# Mutations in a minibinder against TIM50

The target was mitochondrial import inner membrane translocase subunit TIM50 from Clavicipitaceae, possibly a single domain of it: MRPHAKQFLHYCLETYRLAIWSSARPQNVNNMVSQLLTPAQRGQCVVIWARDKLGLSQADYDARVQVYKRLWKLWNDPHVRASHPDAPDGSRWDQSNTVLVDDSVEKGRTEPYNILPIPEFVGLQAEPANVLPQVHDYLNQLCFQSDVSRFMRETPFSLDPAYTLPLAGKS

The starting design was an 81-residue minibinder: MEELFNLLLRILFREAVEEMDDDDEDDEEKEDKLVDIYFKLSKELQKLFKKIDGSFNEFILVVVVVENDDDKSSALFSSKN

Structure prediction before any mutation:
Amino acid sequence: MRPHAKQFLHYCLETYRLAIWSSARPQNVNNMVSQLLTPAQRGQCVVIWARDKLGLSQADYDARVQVYKRLWKLWNDPHVRASHPDAPDGSRWDQSNTVLVDDSVEKGRTEPYNILPIPEFVGLQAEPANVLPQVHDYLNQLCFQSDVSRFMRETPFSLDPAYTLPLAGKS
Amino acid sequence: MEELFNLLLRILFREAVEEMDDDDEDDEEKEDKLVDIYFKLSKELQKLFKKIDGSFNEFILVVVVVENDDDKSSALFSSKN
């Protein structure tokens, strides 16, 4: 498990609307979500989507193929649409207010300025320092932007190997 | 407002860390506690800013938690076989 994953998900659940979408099979997704989230936290997720939501043929579902998380499927889902706090006023989730955190840029290619790319997790020894704290700081920045896709295009996320938590006396 | 948010977060985090009892912890346990405090303070500060700044924006966050062998990775888990 990537360092700080539980703390990061708790922050996300309390701060944003959270959806989970993995290209893994539903059984694997449900198992991993149970390790990360309590039943109450799981109930706070807008959706928990797996490989069956990728729009694959049965042959492709069973095969090792390149997949894409087409965010328009998320945006058009009636349950997802209803989850917007201002949905009664006509507000919707769209390109201006959606962030996909994923380690595969190619899976987010259909909306290339809505992906926040992070390195693949391959074990603690190879893990770059403070990945999730830096994602957290970037998400805080996005809260001040009226169009996240424009900001993400103009100021892409990148890891800083010199990053530290803000413990220094400088303010 | 972003500059104010960042300044307040730094101040609150520094104060919380200075009040922390750390005499019985190893380095990894301490780092987990520091990150936990930081994220919790950020969450509380965002709640405040959302109430006082009508332009403070909502967004939906989509996160990958697990990938099968075909994808080799997870945002939050190792994807190795």

Two binder helices lay against a target surface that included Tyr11, His136, Asn140 and Phe144. Binder residues 59–63 formed a strand paired with target strands at Arg17–Trp21 and Asn97–Val101, followed by a long loop. All structures and outcomes were computed rather than measured, so every statement about binding is a prediction.

## Trial 1: L7Q

Leu7, in the binder's first helix, had no stable contact with the target. Replacing it with glutamine left the modelled interface essentially unchanged. Gln7 also made no lasting contact, suggesting that polarity mattered little here. The starting sequence remained the working design.

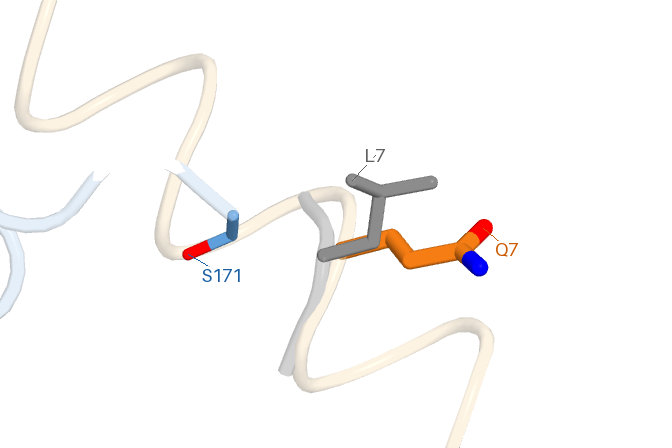
L7Q near target Ser171, with the old side chain gray, the new one orange and target residues blue, as in all close-ups. The close-ups each come from a single predicted structure, whose polar contacts are dashed; the discussion ignores those that don't recur across predictions.

## Trial 2: F49W/D70N

Binder Phe49, in the second helix, packed against target Phe144, while loop residue Asp70 grazed target Arg64. The modelled interface held level, and neither mutation was kept. Trp49 still met Phe144 and Asn70 made no stable contact, so the larger ring apparently found nothing extra to cover.

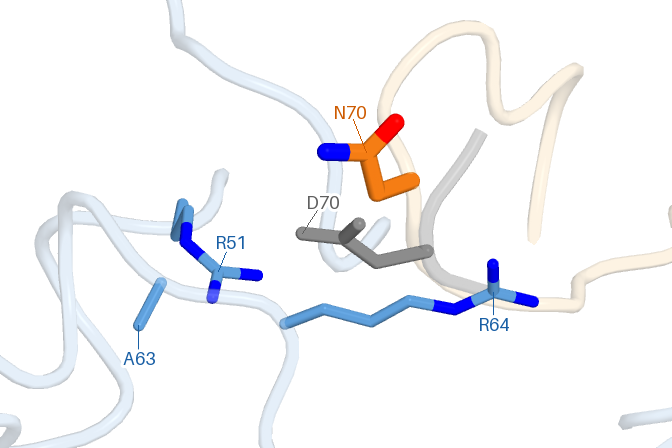
D70N beside target Arg51, Ala63 and Arg64.

## Trial 3: L61Y/V63A

In the binder strand, Leu61 contacted target Cys12, Leu18, Val99 and Leu139, and Val63 contacted Leu18. Their replacement made no clear difference to the modelled interface and was not retained.

The pose shifted, however. Tyr61 took over the environment of binder Ile60, including target Val46 and Trp93, while Ala63 assumed the backbone pairing with target Val99 and Val101. The strand had apparently slipped by one residue, perhaps because tyrosine fitted the leucine pocket poorly.

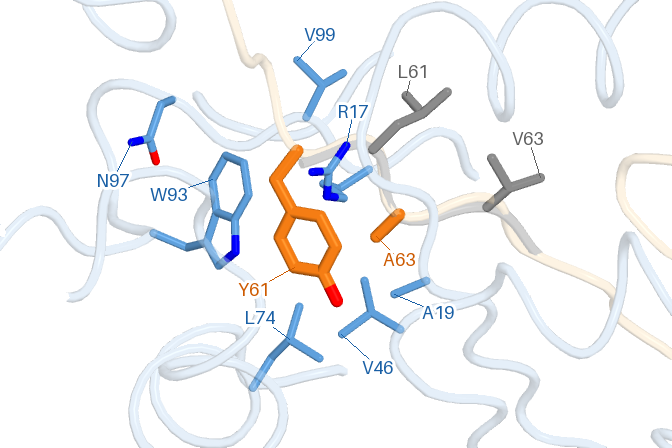
L61Y/V63A with target Arg17, Ala19, Trp93, Asn97 and Val99.

## Trial 4: E31D/N57D

Binder Glu31 rested against target His4, and Asn57 hydrogen-bonded to the target backbone at Cys143 and Gln145. With aspartate at both positions, the modelled interface was about the same, and the working design stood. Asp31 formed a hydrogen bond to His4, while Asp57, lacking an amide donor, lost the bond to Gln145. These effects may have offset each other.

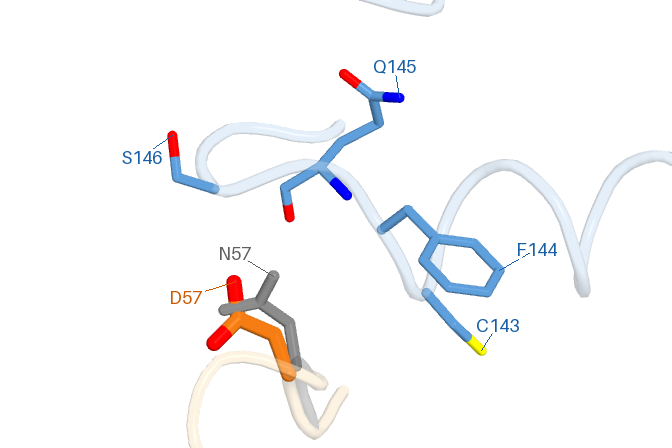
N57D alongside target Cys143, Phe144, Gln145 and Ser146.

## Trial 5: E2D/F5L

In the first helix, binder Glu2 hydrogen-bonded to target Gln141 and touched Phe144, while Phe5 packed against target Asn140 and Phe144. The modelled interface deteriorated, and the pair was rejected.

Both smaller side chains still reached Phe144, but the Gln141 bond disappeared. That bond also vanished in trials 1 and 2 without penalty, so losing the aromatic ring at position 5 was a plausible cause, although neither mutation was tested alone.

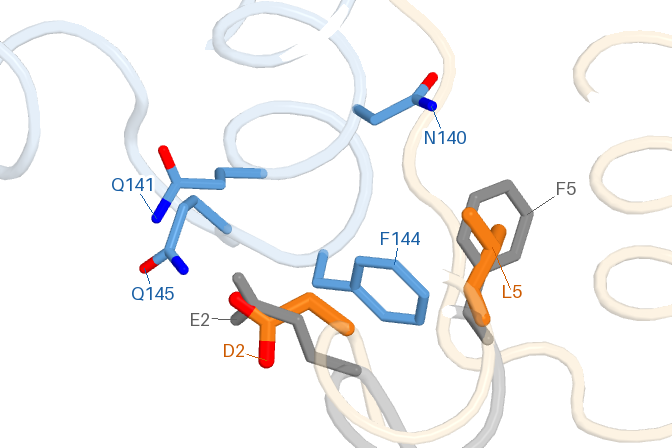
E2D/F5L facing target Asn140, Gln141, Phe144 and Gln145.

## Trial 6: V64T/E67D

Just beyond the strand, binder Val64 packed against target Ser22 and Asp102 and paired with the Val101 backbone. Binder Glu67 hydrogen-bonded to target Ser23 and formed salt bridges with Lys69 and Lys107, but lay near the like-charged Asp102. The modelled interface improved, and this variant became the working design.

Thr64 retained only the Ser22 contact, and Asp67 lost the salt bridges and sat near target Asp103. Nearby, binder Val65 gained a backbone hydrogen bond to Ser22, and Val63 reached target Val101. The segment may have settled better, but that Ser22 bond had also appeared in neutral trials, and the contacts did not clearly explain the gain.

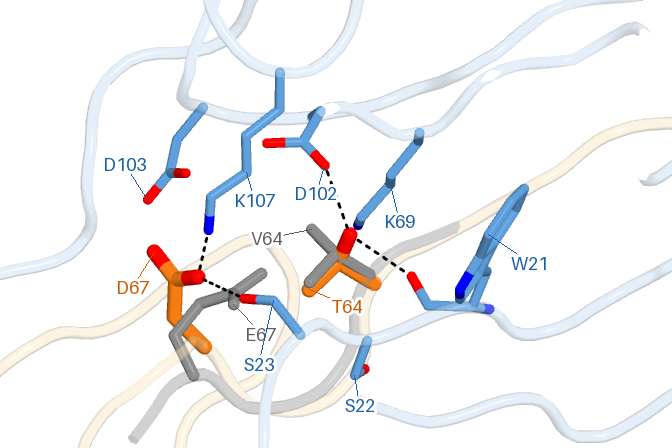
V64T/E67D among target Ser22, Ser23, Lys69, Asp102, Asp103 and Lys107.

## Trial 7: V65T/F77R

Binder Val65 packed against target Ile20, Met32 and Leu36, whereas Phe77 only brushed Met32. No appreciable change in the modelled interface followed, and the pair was set aside. Thr65 hydrogen-bonded to target Ser22 and kept only Met32 of its hydrophobic partners, possibly an even trade. Arg77 had no stable partner.

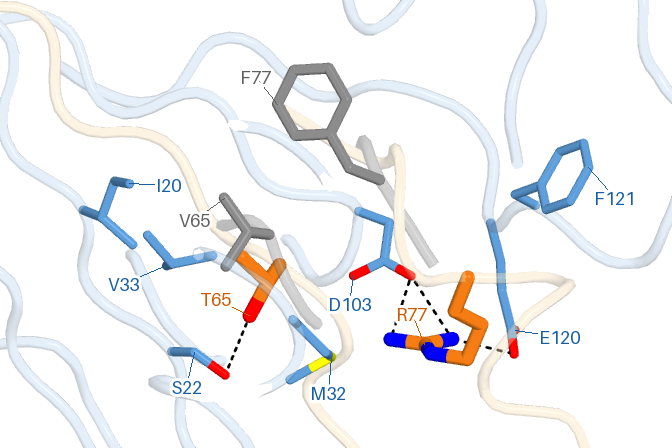
V65T/F77R with target Ile20, Ser22, Met32, Glu120 and Phe121.

## Trial 8: N68M

Binder loop residue Asn68 made no persistent target contact. Methionine left the modelled interface much as it was and was not adopted. It only skimmed target Ala24, probably burying too little surface to matter.

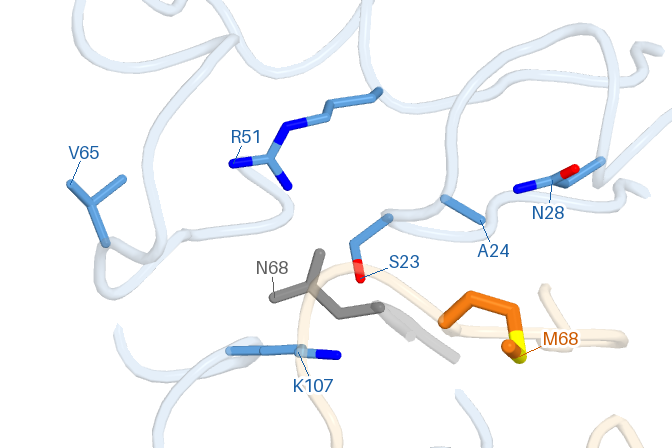
N68M near target Ser23, Ala24 and Asn28.

## Trial 9: F59L

At the start of the strand, binder Phe59 packed against target Tyr16, Asn97, Val99, Leu139, Leu142 and Cys143. Leucine improved the modelled interface and was carried into the working design.

Leu59 kept Tyr16, Asn97 and Cys143, gave up the other partners and added a backbone hydrogen bond with target Arg17. Binder Val62 also gained packing against target Trp21. The smaller side chain may have let the strand seat more closely, making backbone pairing worth more than the lost packing.

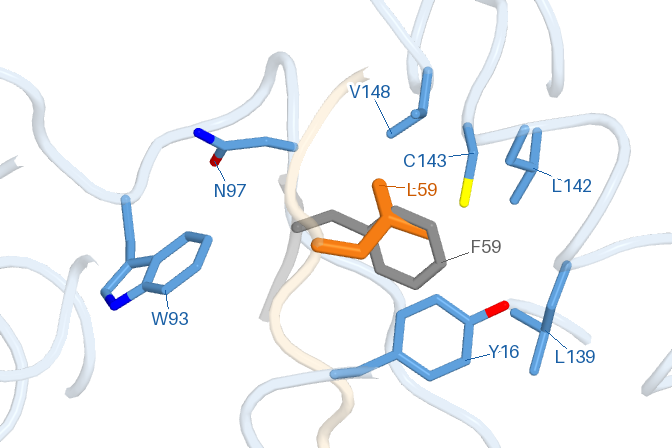
F59L amid target Tyr16, Asn97, Leu139, Leu142 and Cys143.

## Trial 10: I60F/L76F

Binder Ile60 contacted target Arg17, Trp93 and Thr98, while loop residue Leu76 had no stable partner. The modelled interface stayed level, so neither phenylalanine was kept. Phe60 additionally reached target Ala19, Val46, Leu74 and Val80, and Phe76 met target Phe8 and Leu132. Binder Val62 lost its Trp21 contact, which may have offset these additions.

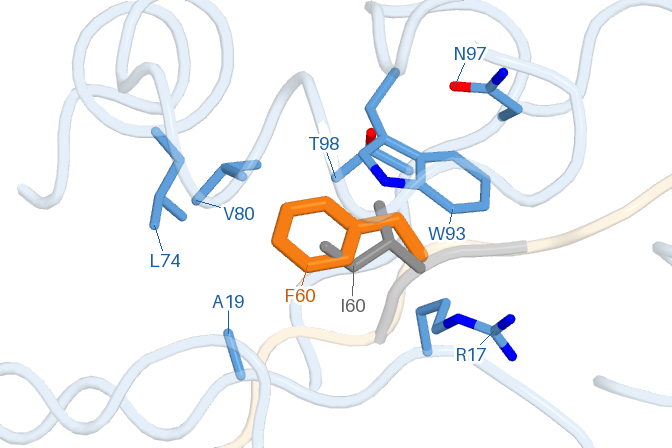
I60F with target Arg17, Ala19, Leu74, Val80, Trp93 and Thr98.

## Trial 11: N57T

Binder Asn57 hydrogen-bonded to the backbone of target Cys143 and Gln145. Threonine produced a comparable modelled interface and was not carried forward. Thr57 preserved the main-chain bond with Cys143 and the bond to Gln145, its hydroxyl probably standing in for the amide.

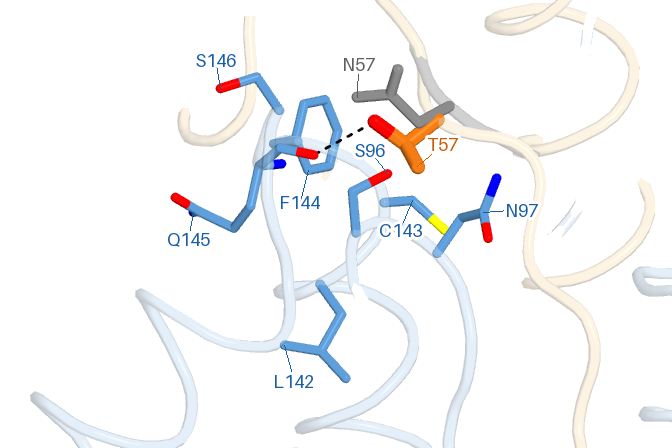
N57T beside target Cys143, Phe144 and Gln145.

## Trial 12: I60F/K72S

Binder Ile60, which lay against target Arg17, Trp93 and Thr98, was mutated together with Lys72, a loop residue without stable contacts. The modelled interface was effectively unaltered, as was the working design. Phe60 repeated its broader packing, and binder Val62 again exchanged target Trp21 for Leu74. Ser72 stayed uninvolved, suggesting a tolerant position.

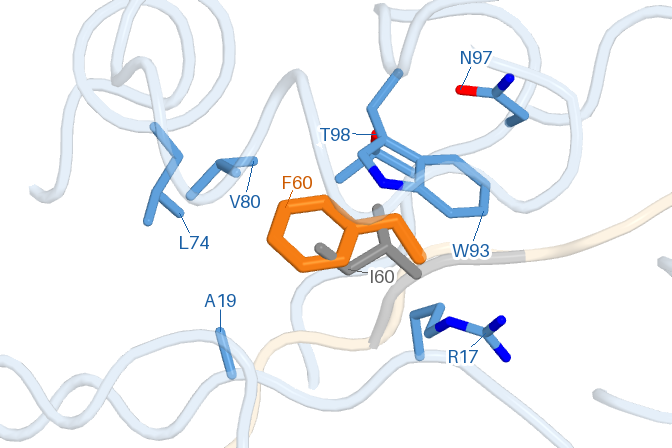
I60F near target Arg17, Leu74, Val80 and Trp93.

## Trial 13: I60F

Here binder Ile60, with the same target partners, was replaced on its own. The modelled interface neither improved nor deteriorated appreciably, and isoleucine stayed. The wider packing and the loss of the Val62 contact with target Trp21 both recurred. This pocket apparently accepted a ring without rewarding it.

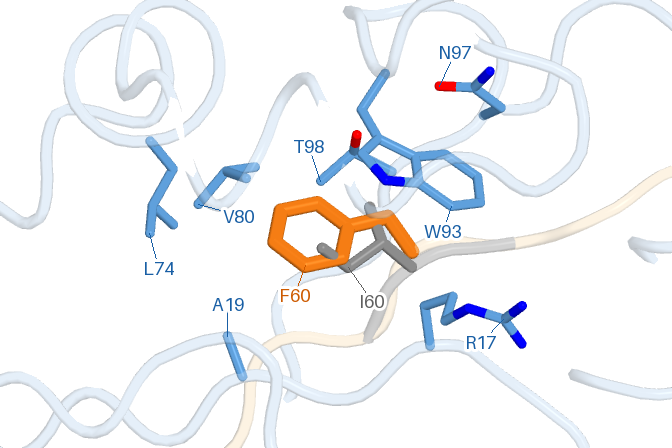
I60F alone, with target Ala19, Leu74, Trp93 and Thr98.

## Trial 14: A75S

In the working design, binder loop residue Ala75 had no lasting target contact. Serine had no evident effect on the modelled interface and was dropped. It made only glancing contact with target Arg2, so its hydroxyl probably lacked a useful partner.

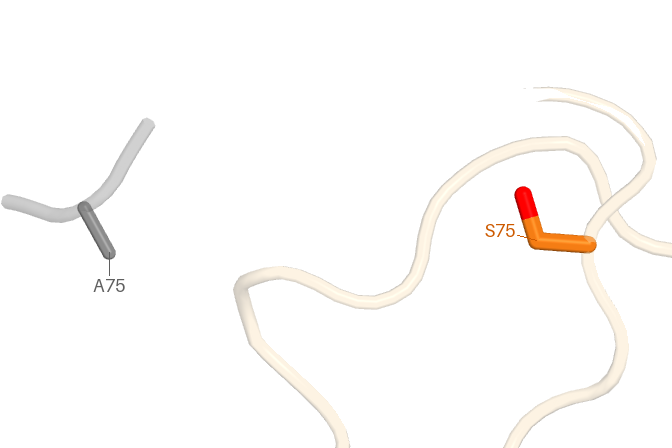
A75S, with the old binder laid onto the new pose and no target residue close enough to be drawn.

## Trial 15: E58I/K80N

Binder Glu58 packed against target His84, Pro85 and Trp93, while Lys80 grazed target Glu120. The modelled interface remained similar, and the pair was not kept. Ile58 retained Pro85 and Trp93, suggesting that this contact did not require a charge. Asn80 merely brushed target Phe121.

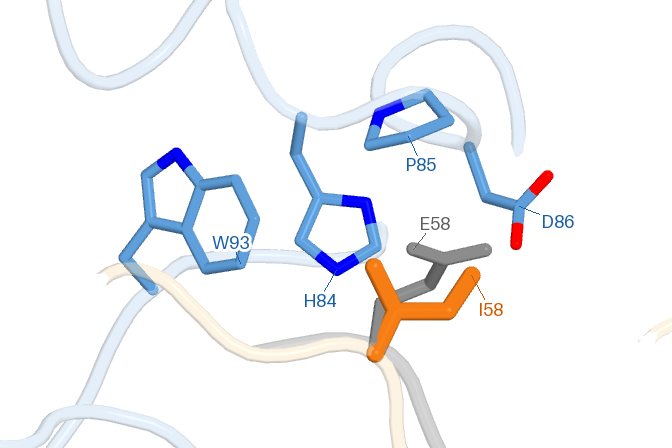
E58I against target His84, Pro85, Asp86 and Trp93.

## The resulting design

The best design carried F59L/V64T/E67D and had a confidently predicted interface that improved on the start: MEELFNLLLRILFREAVEEMDDDDEDDEEKEDKLVDIYFKLSKELQKLFKKIDGSFNELILVVTVVDNDDDKSSALFSSKN

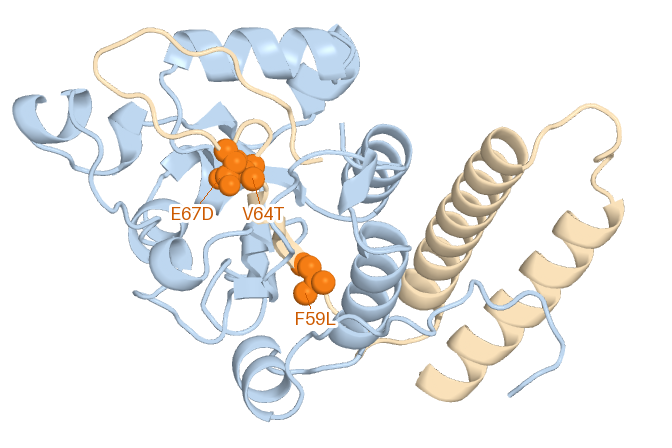
The whole final complex, with the target pale blue, the binder pale orange and side chains that differ from the start as orange spheres.

## What the predictions favored

The predictions favored a hydrophobic binder strand at positions 59–63, paired through its backbone with both target strands. Leucine was preferred to phenylalanine at 59, while 60 accepted isoleucine or phenylalanine. Aliphatic residues at 61–63 maintained the register, which slipped with L61Y/V63A. Beyond the strand, Thr64 and Asp67 were favored as a pair. In the final model they formed a hydrogen bond with target Ser22 and a salt bridge with Lys107, respectively, although Asp67 remained near two target aspartates.

On the helices, binder Phe5 and Phe49 covered target Phe144, and Tyr38 and Phe39 packed around target His136. Polar Ser42 and Gln46 hydrogen-bonded to target Asn140. Of these, only positions 5 and 49 were varied.

The main change to avoid was shrinking Glu2 and Phe5 together. Extra bulk at 49 or 60 brought no predicted benefit, nor did the substitutions tried at weakly engaged loop positions from 68 onward.